# Changing a minibinder against a methyl-accepting chemotaxis protein

The target is a methyl-accepting chemotaxis protein from the Bacillus cereus group.

Target sequence, possibly a single domain: MGEKVTLVSDIAQIIKDISSQTNILSLNAAIEAARVGEHGRGFAVVAEEVRRLANNVEDAIKKINSNVESIVKGVATVNDVNKKLQEEVIDNQEKISKTMDKFEKIVN

Starting binder: SKILKYIESDIPLLEELIDIAKNGIKRLKKIIKRLKKDIANSDDDDEVDANKSAIKIAEKVISVAKRLIKAAKKYVKALKDLKNS

Computed backbone of the complex, before any changes:
Amino acid sequence: MGEKVTLVSDIAQIIKDISSQTNILSLNAAIEAARVGEHGRGFAVVAEEVRRLANNVEDAIKKINSNVESIVKGVATVNDVNKKLQEEVIDNQEKISKTMDKFEKIVN
Amino acid sequence: SKILKYIESDIPLLEELIDIAKNGIKRLKKIIKRLKKDIANSDDDDEVDANKSAIKIAEKVISVAKRLIKAAKKYVKALKDLKNS
């Protein structure tokens, strides 16, 4: 459970970093397209497509992003509750075993 | 539970992100092919240099988009594994 929560958090950070890299490349393409002017018609086509991709990626990530922290916190809470329940089951099993041992001594 | 709702809502959004990146890669590959033809047919050195630089940027964006797809696929797998826990 803790390993899976860490993995989700790590992957979410990687996706944010990659989105930032896409935005930086979009800016660099726009700057270079402006610098080369009319001689860089091919560059303008690339800059437009990179900008389109960067915008679409950012829009999709905005929809995804709001849930990551809630998932991480929620899973951590469930894991803590499960650990406490497992400890209670073990403790109850020990109490039952000791009670049964006392009964066995009385009967025998 | 709230965790399950968050997981179920993010998976289709991540699949949409993967499709966006794949379509961007396809369009950039078509643009690169066109620019290579334009380079081969041009005698304008400034146009050739600009198109070579544009191809290098397009190739960097394709590399970044491929990394995004890999990360998003890992995220979907992690969410599905978490759902089954």

All structures and effects on binding described here are computed, not measured.

## Trial 1

The binder takes leucine in place of Ile3, glutamine in place of Ser9 and isoleucine in place of Leu68. Predicted affinity holds level. Leu3 adds target Ile71, Gln9 keeps the hydrogen bond to target Asn67, and Ile68 loses target Ile15, so small effects may cancel. Only improvements carry forward, so the starting design remains the baseline.

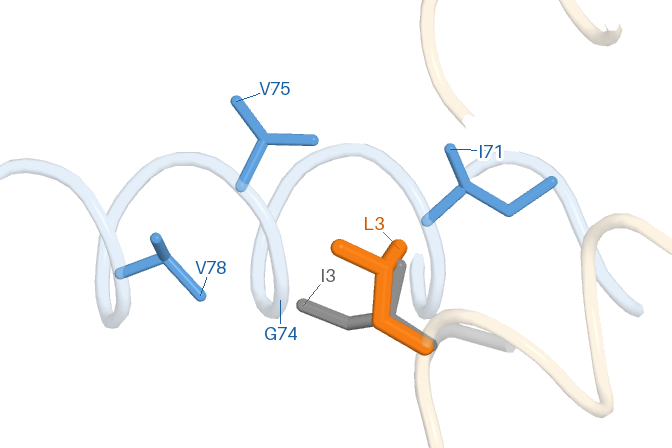
Leucine in place of Ile3 near target Ile71, Gly74 and Val75, with the old side chain gray, the new one orange and the target blue. Throughout, dashed lines are the polar contacts of just the one model drawn; the text counts only contacts that most of the models share.

## Trial 2

With leucine in place of Tyr6, glycine in place of Ala54 and alanine in place of Val61, predicted affinity rises. Leu6 covers target Asn67, Ser70 and Ile71, as tyrosine did. Gly54 and Ala61 only graze the target, while binder Ile57 gains target Leu25 and Val46. Smaller residues may let the second helix settle closer, though no change is isolated. All three enter the baseline.

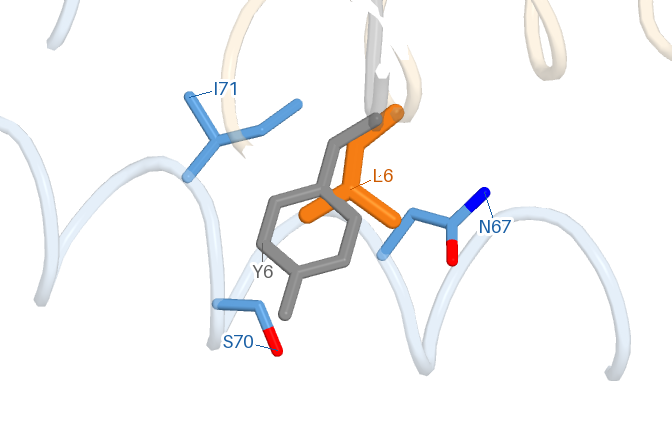
Leucine in place of Tyr6, beside target Asn67, Ser70 and Ile71.

## Trial 3

Isoleucine in place of Val64 and tryptophan in place of Leu82 are together predicted to be helpful. Binder position 64 shifts from target Thr22 to Gln21 and Leu25. Trp82 keeps target Lys4 and Val5 and adds Val8, Ile71 and Val75. Either larger side chain could help by burying more nonpolar surface, and both are kept.

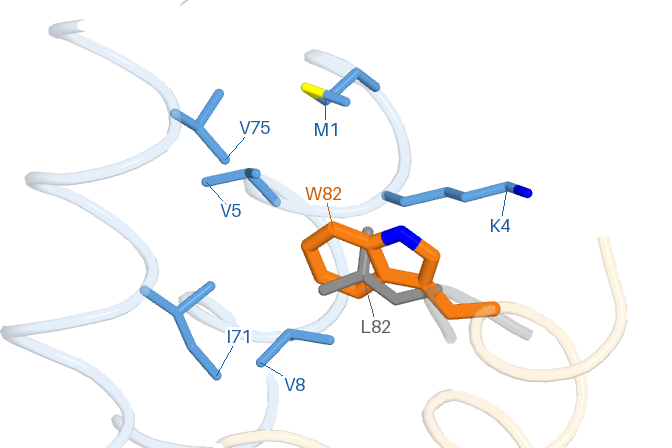
Tryptophan in place of Leu82, among target Lys4, Val5, Val8, Ile71 and Val75.

## Trial 4

Glutamine in place of Asp10, alanine in place of Gly54 and leucine in place of Trp82 leave predicted affinity about the same. Gln10 hydrogen-bonds to the backbone of target Ile64 instead of to Asn67, and Ala54 rests on target Phe43. Leu82 gives up target Val8 and Ile71, perhaps offsetting any gain.

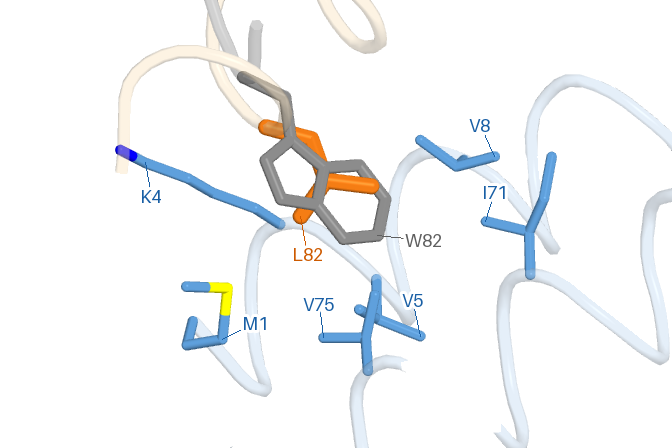
Leucine in place of Trp82, near target Lys4, Val5, Val8 and Ile71.

## Trial 5

Asparagine in place of Asp10, with phenylalanine in place of Leu79, is predicted to be harmless but no better. Asn10 preserves the hydrogen bond to target Asn67, suggesting that the charge is dispensable. Phe79 reaches target Ile71 as well as Val8, without evident benefit.

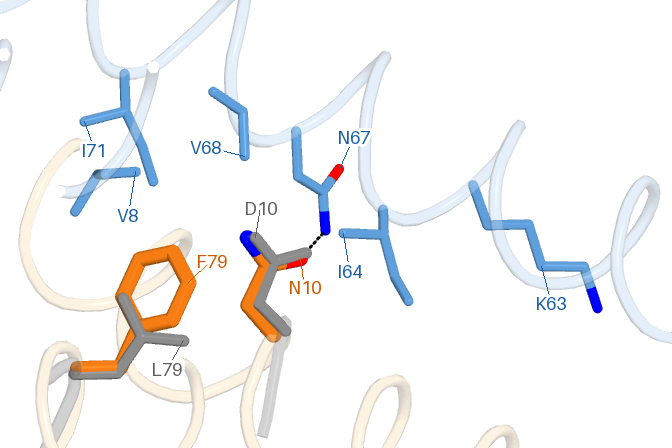
Asparagine in place of Asp10 and phenylalanine in place of Leu79, with target Val8, Asn67 and Ile71.

## Trial 6

Given arginine in place of Leu28 and methionine in place of Leu35, predicted affinity falls. Arg28 forms a salt bridge with target Glu49, where leucine simply rested, and position 35 moves from target Gly42 to Val46. Farther away, binder Leu6 loses target Ser70 and Ile71, and binder Ser9 loses its hydrogen bond. The longer side chains may displace the first helix.

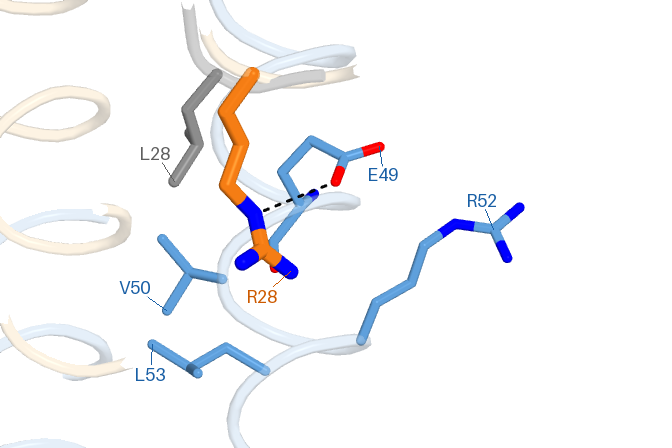
Arginine in place of Leu28, beside target Glu49, Val50, Arg52 and Leu53.

## Trial 7

This trial puts isoleucine in place of Gly54 and serine in place of Lys74. Predicted affinity falls sharply. No reliable bound arrangement emerges, so the new contacts are unknown. Gly54 lies by target Phe43 and Val46, where a branched side chain may not fit, although a role for Lys74, which skims target Ile11, cannot be excluded.

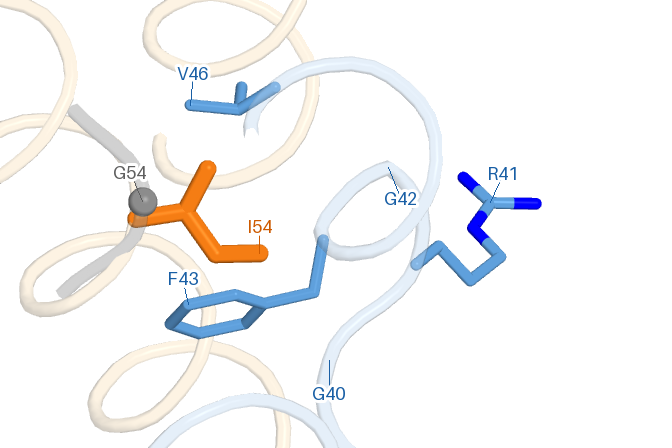
Isoleucine in place of Gly54, near target Gly42, Phe43 and Val46.

## Trial 8

Alanine in place of Arg27 and lysine in place of Leu28 are jointly predicted to be very harmful. Ala27 loses the salt bridge to target Glu49, while Lys28 bonds to that residue's backbone and touches target Val50. The lost ion pair and a charge beside nonpolar surface are both plausible costs.

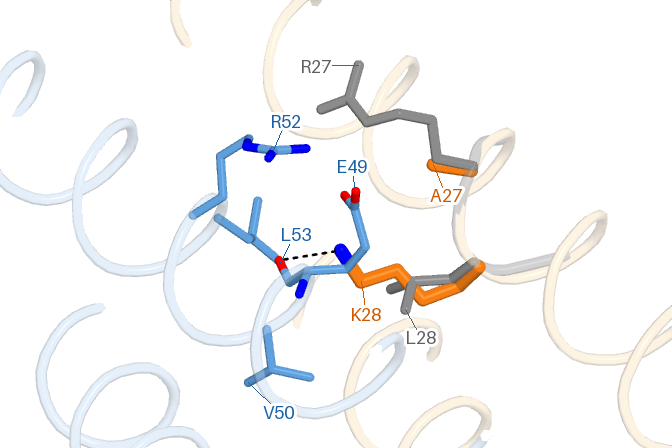
Alanine in place of Arg27 and lysine in place of Leu28, with target Glu49, Val50 and Arg52.

## Trial 9

With phenylalanine in place of Leu6, asparagine in place of Leu17 and phenylalanine in place of Ile31, predicted affinity falls steeply. Both rings retain their predecessors' contacts. Leu17, however, lay against target Val57, Ala60 and Ile61, a hydrophobic patch that polar Asn17 hardly reaches. That loss is the likeliest cause, though it is not tested alone.

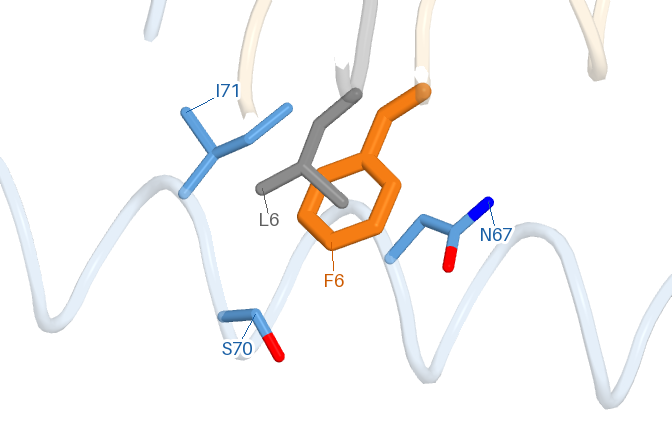
Phenylalanine in place of Leu6, beside target Asn67, Ser70 and Ile71.

## Trial 10

Aspartate in place of Glu47 and isoleucine in place of Leu68 make little difference to predicted affinity. Asp47 turns a glancing contact with target His39 into a hydrogen bond. Ile68 again loses target Ile15 but holds Ile18 and Val57, which may suffice.

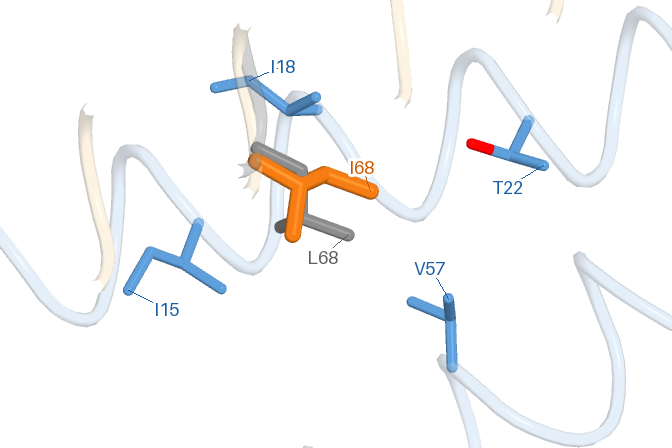
Isoleucine in place of Leu68, among target Ile15, Ile18 and Val57.

## Trial 11

The changes are glutamine in place of Asp10 and serine in place of Tyr75, and predicted affinity rises. The longer Gln10 keeps a hydrogen bond to target Asn67 and adds one to the backbone of target Ile64. Tyr75 touched a broad patch including target Val8, Ile15 and Val68, whereas Ser75 meets only target Ile11.

Removing the ring may let the first helix sit better, since binder Ile3 gains target Val78, and binder Leu6 and Leu13 make new contacts with target Asn67. Neither change is isolated, and both join the baseline.

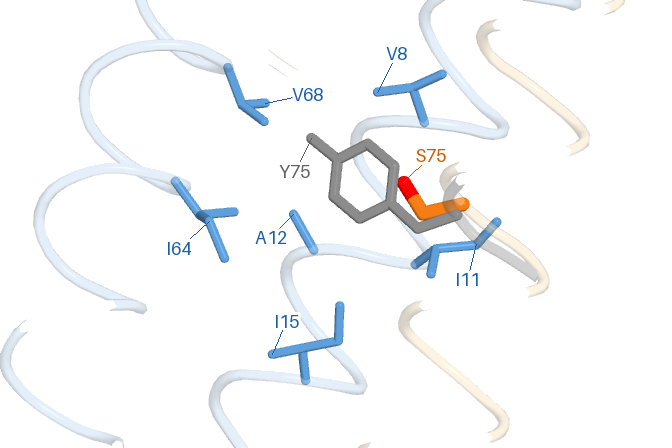
Serine in place of Tyr75, near target Val8, Ile11, Ile15 and Val68.

## Trial 12

Valine in place of Ile7, tyrosine in place of Leu14 and alanine in place of Leu28 are predicted to be harmful as a set. Position 7 stays marginal, and Ala28 lets go of target Glu49. Tyr14 adds target Ile11 and Ile15, but binder Leu17 loses target Ile61 and Ile64, so the ring may disturb its neighbor's fit.

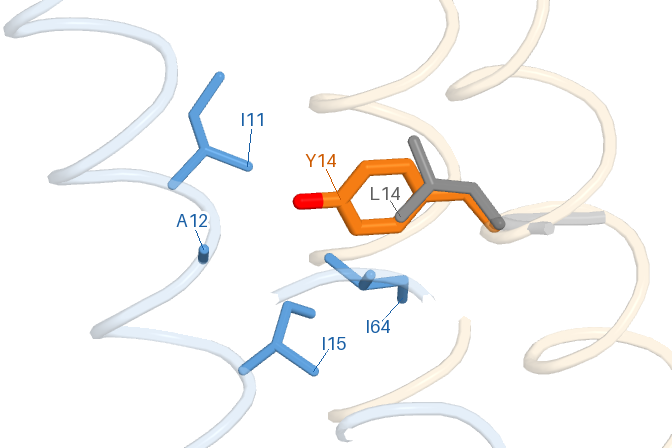
Tyrosine in place of Leu14, with target Ile11, Ile15 and Ile64.

## Trial 13

Next come glutamine in place of Leu14, lysine in place of Gly54 and valine in place of Leu68. Predicted affinity falls a long way. Gln14 still meets target Ile64, but brings a polar group to it. Lys54 presses on target Gly42, Phe43 and Val46, and Val68 loses target Ile15 and Val57. Crowding and poorer hydrophobic packing could both contribute.

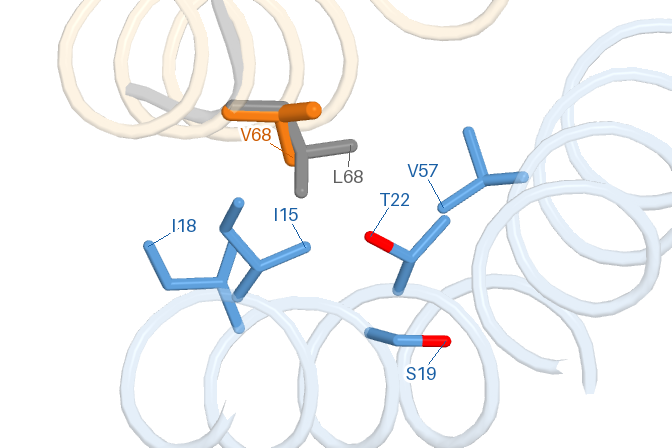
Valine in place of Leu68, near target Ile15, Ile18 and Val57.

## Trial 14

When the binder has isoleucine in place of Leu17, aspartate in place of Glu47 and tyrosine in place of Ile57, predicted affinity falls. Ile17 keeps target Ala60 but loses Val57, Ile61 and Ile64. Tyr57 trades target Val46 for Asn28 and Ala29. Asp47 bonds to target His39 as in the neutral trial 10, so the other two changes are likelier causes.

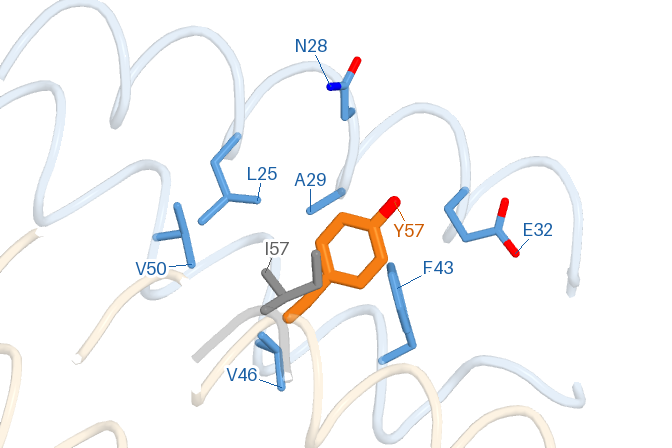
Tyrosine in place of Ile57, among target Leu25, Asn28, Ala29, Phe43 and Val46.

## Trial 15

Arginine in place of Leu28, valine in place of Ala65 and arginine in place of Leu79 are predicted to be severely harmful together. The modelled complex is too uncertain to give contacts. In the baseline, Ala65 is near target Leu53 and Leu79 lies on target Val8, so added bulk or charge may suit them poorly. Arg28 also accompanied the fall in trial 6.

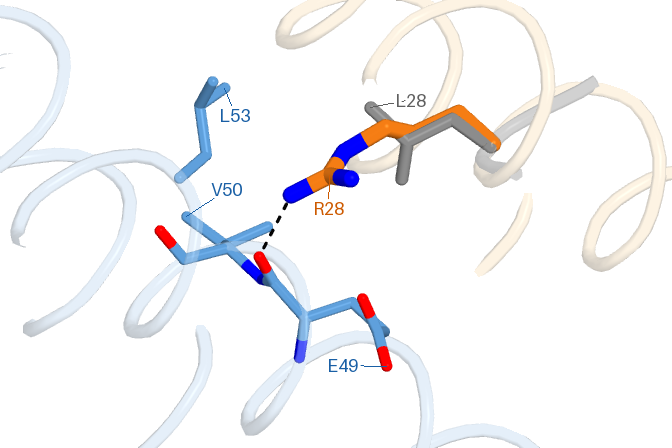
Arginine in place of Leu28, near target Glu49, Val50 and Leu53.

## Trial 16

With tyrosine in place of Lys60 and glutamine in place of Arg67, predicted affinity is essentially unchanged. Tyr60 leans on target Leu25 as lysine did. Gln67 keeps target Ile18 but drops the hydrogen bond to target Gln21, which appears to matter little.

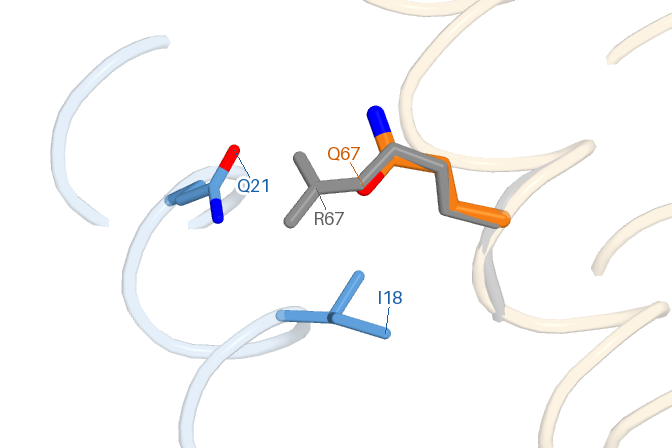
Glutamine in place of Arg67, beside target Ile18 and Gln21.

## Trial 17

Threonine in place of Ile57 and leucine in place of Trp82 are predicted to be harmless, with no gain. Thr57 loses target Phe43 but retains Leu25 and Val46, while Leu82 holds only target Lys4 and Val5. The contacts do not explain why these losses cost so little.

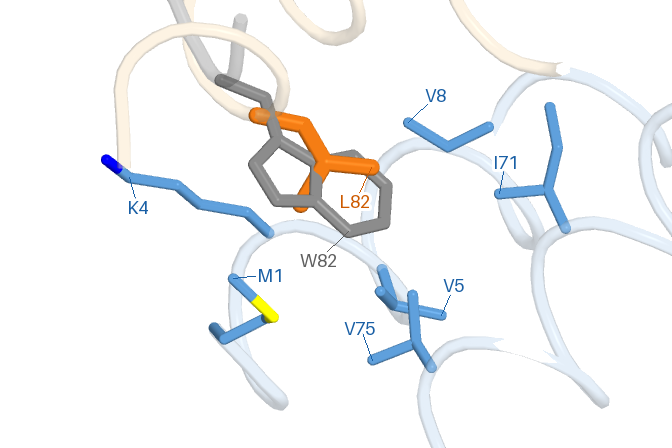
Leucine in place of Trp82, with target Lys4, Val5, Val8, Ile71 and Val75.

## Trial 18

Glycine in place of Asp46 and lysine in place of Arg67 leave predicted affinity steady. Gly46 largely releases target His39, and Lys67 stays on target Ile18 without bonding to Gln21. Both lost interactions seem peripheral, and the baseline stands.

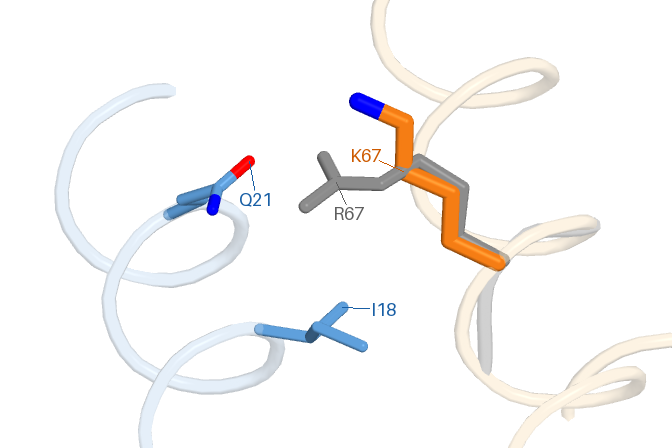
Lysine in place of Arg67, beside target Ile18 and Gln21.

## The final design and what the target favors

The best design carries the changes from trials 2, 3 and 11: Leu6, Gln10, Gly54, Ala61, Ile64, Ser75 and Trp82. Its predicted affinity is far above that of the start, and its interface is modelled with confidence.

Final binder: SKILKLIESQIPLLEELIDIAKNGIKRLKKIIKRLKKDIANSDDDDEVDANKSGIKIAEKAISIAKRLIKAAKKSVKALKDWKNS

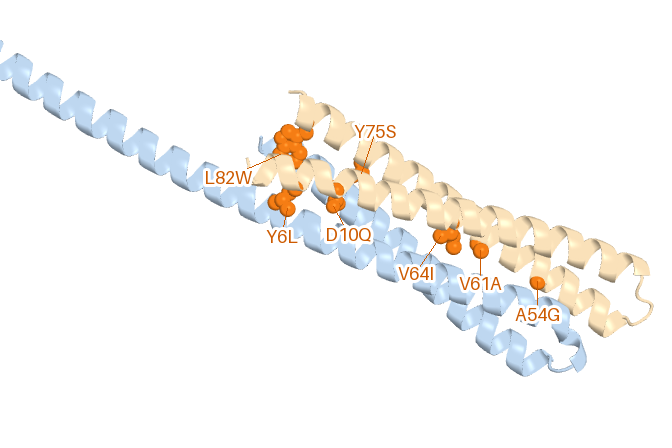
The final complex, with the target pale blue, the binder pale orange and side chains that differ from the start as orange spheres.

Because changes came in groups, preferences at single positions are inferences. On the binder's first helix, the predictions favor leucines at 14 and 17 against the hydrophobic stretch from target Val57 to Ile64. They also favor Leu6 and a hydrogen-bonding Gln10 around target Asn67, and Arg27 with Leu28 at target Glu49.

On the second helix, they favor small residues at 54, 61 and 75, isoleucine at 64, leucine or isoleucine at 68, and nonpolar side chains at 79 and 82. Tryptophan reaches farthest at 82, though leucine is tolerated. Binder positions 46, 47, 60 and 67 appear permissive.

The predictions argue against bulk at binder position 54, polar residues at 14 or 17, tyrosine at 14 or 57, and positive charge at 28. Added contacts are no guarantee: compact side chains that let both helices lie against the target appear to matter more.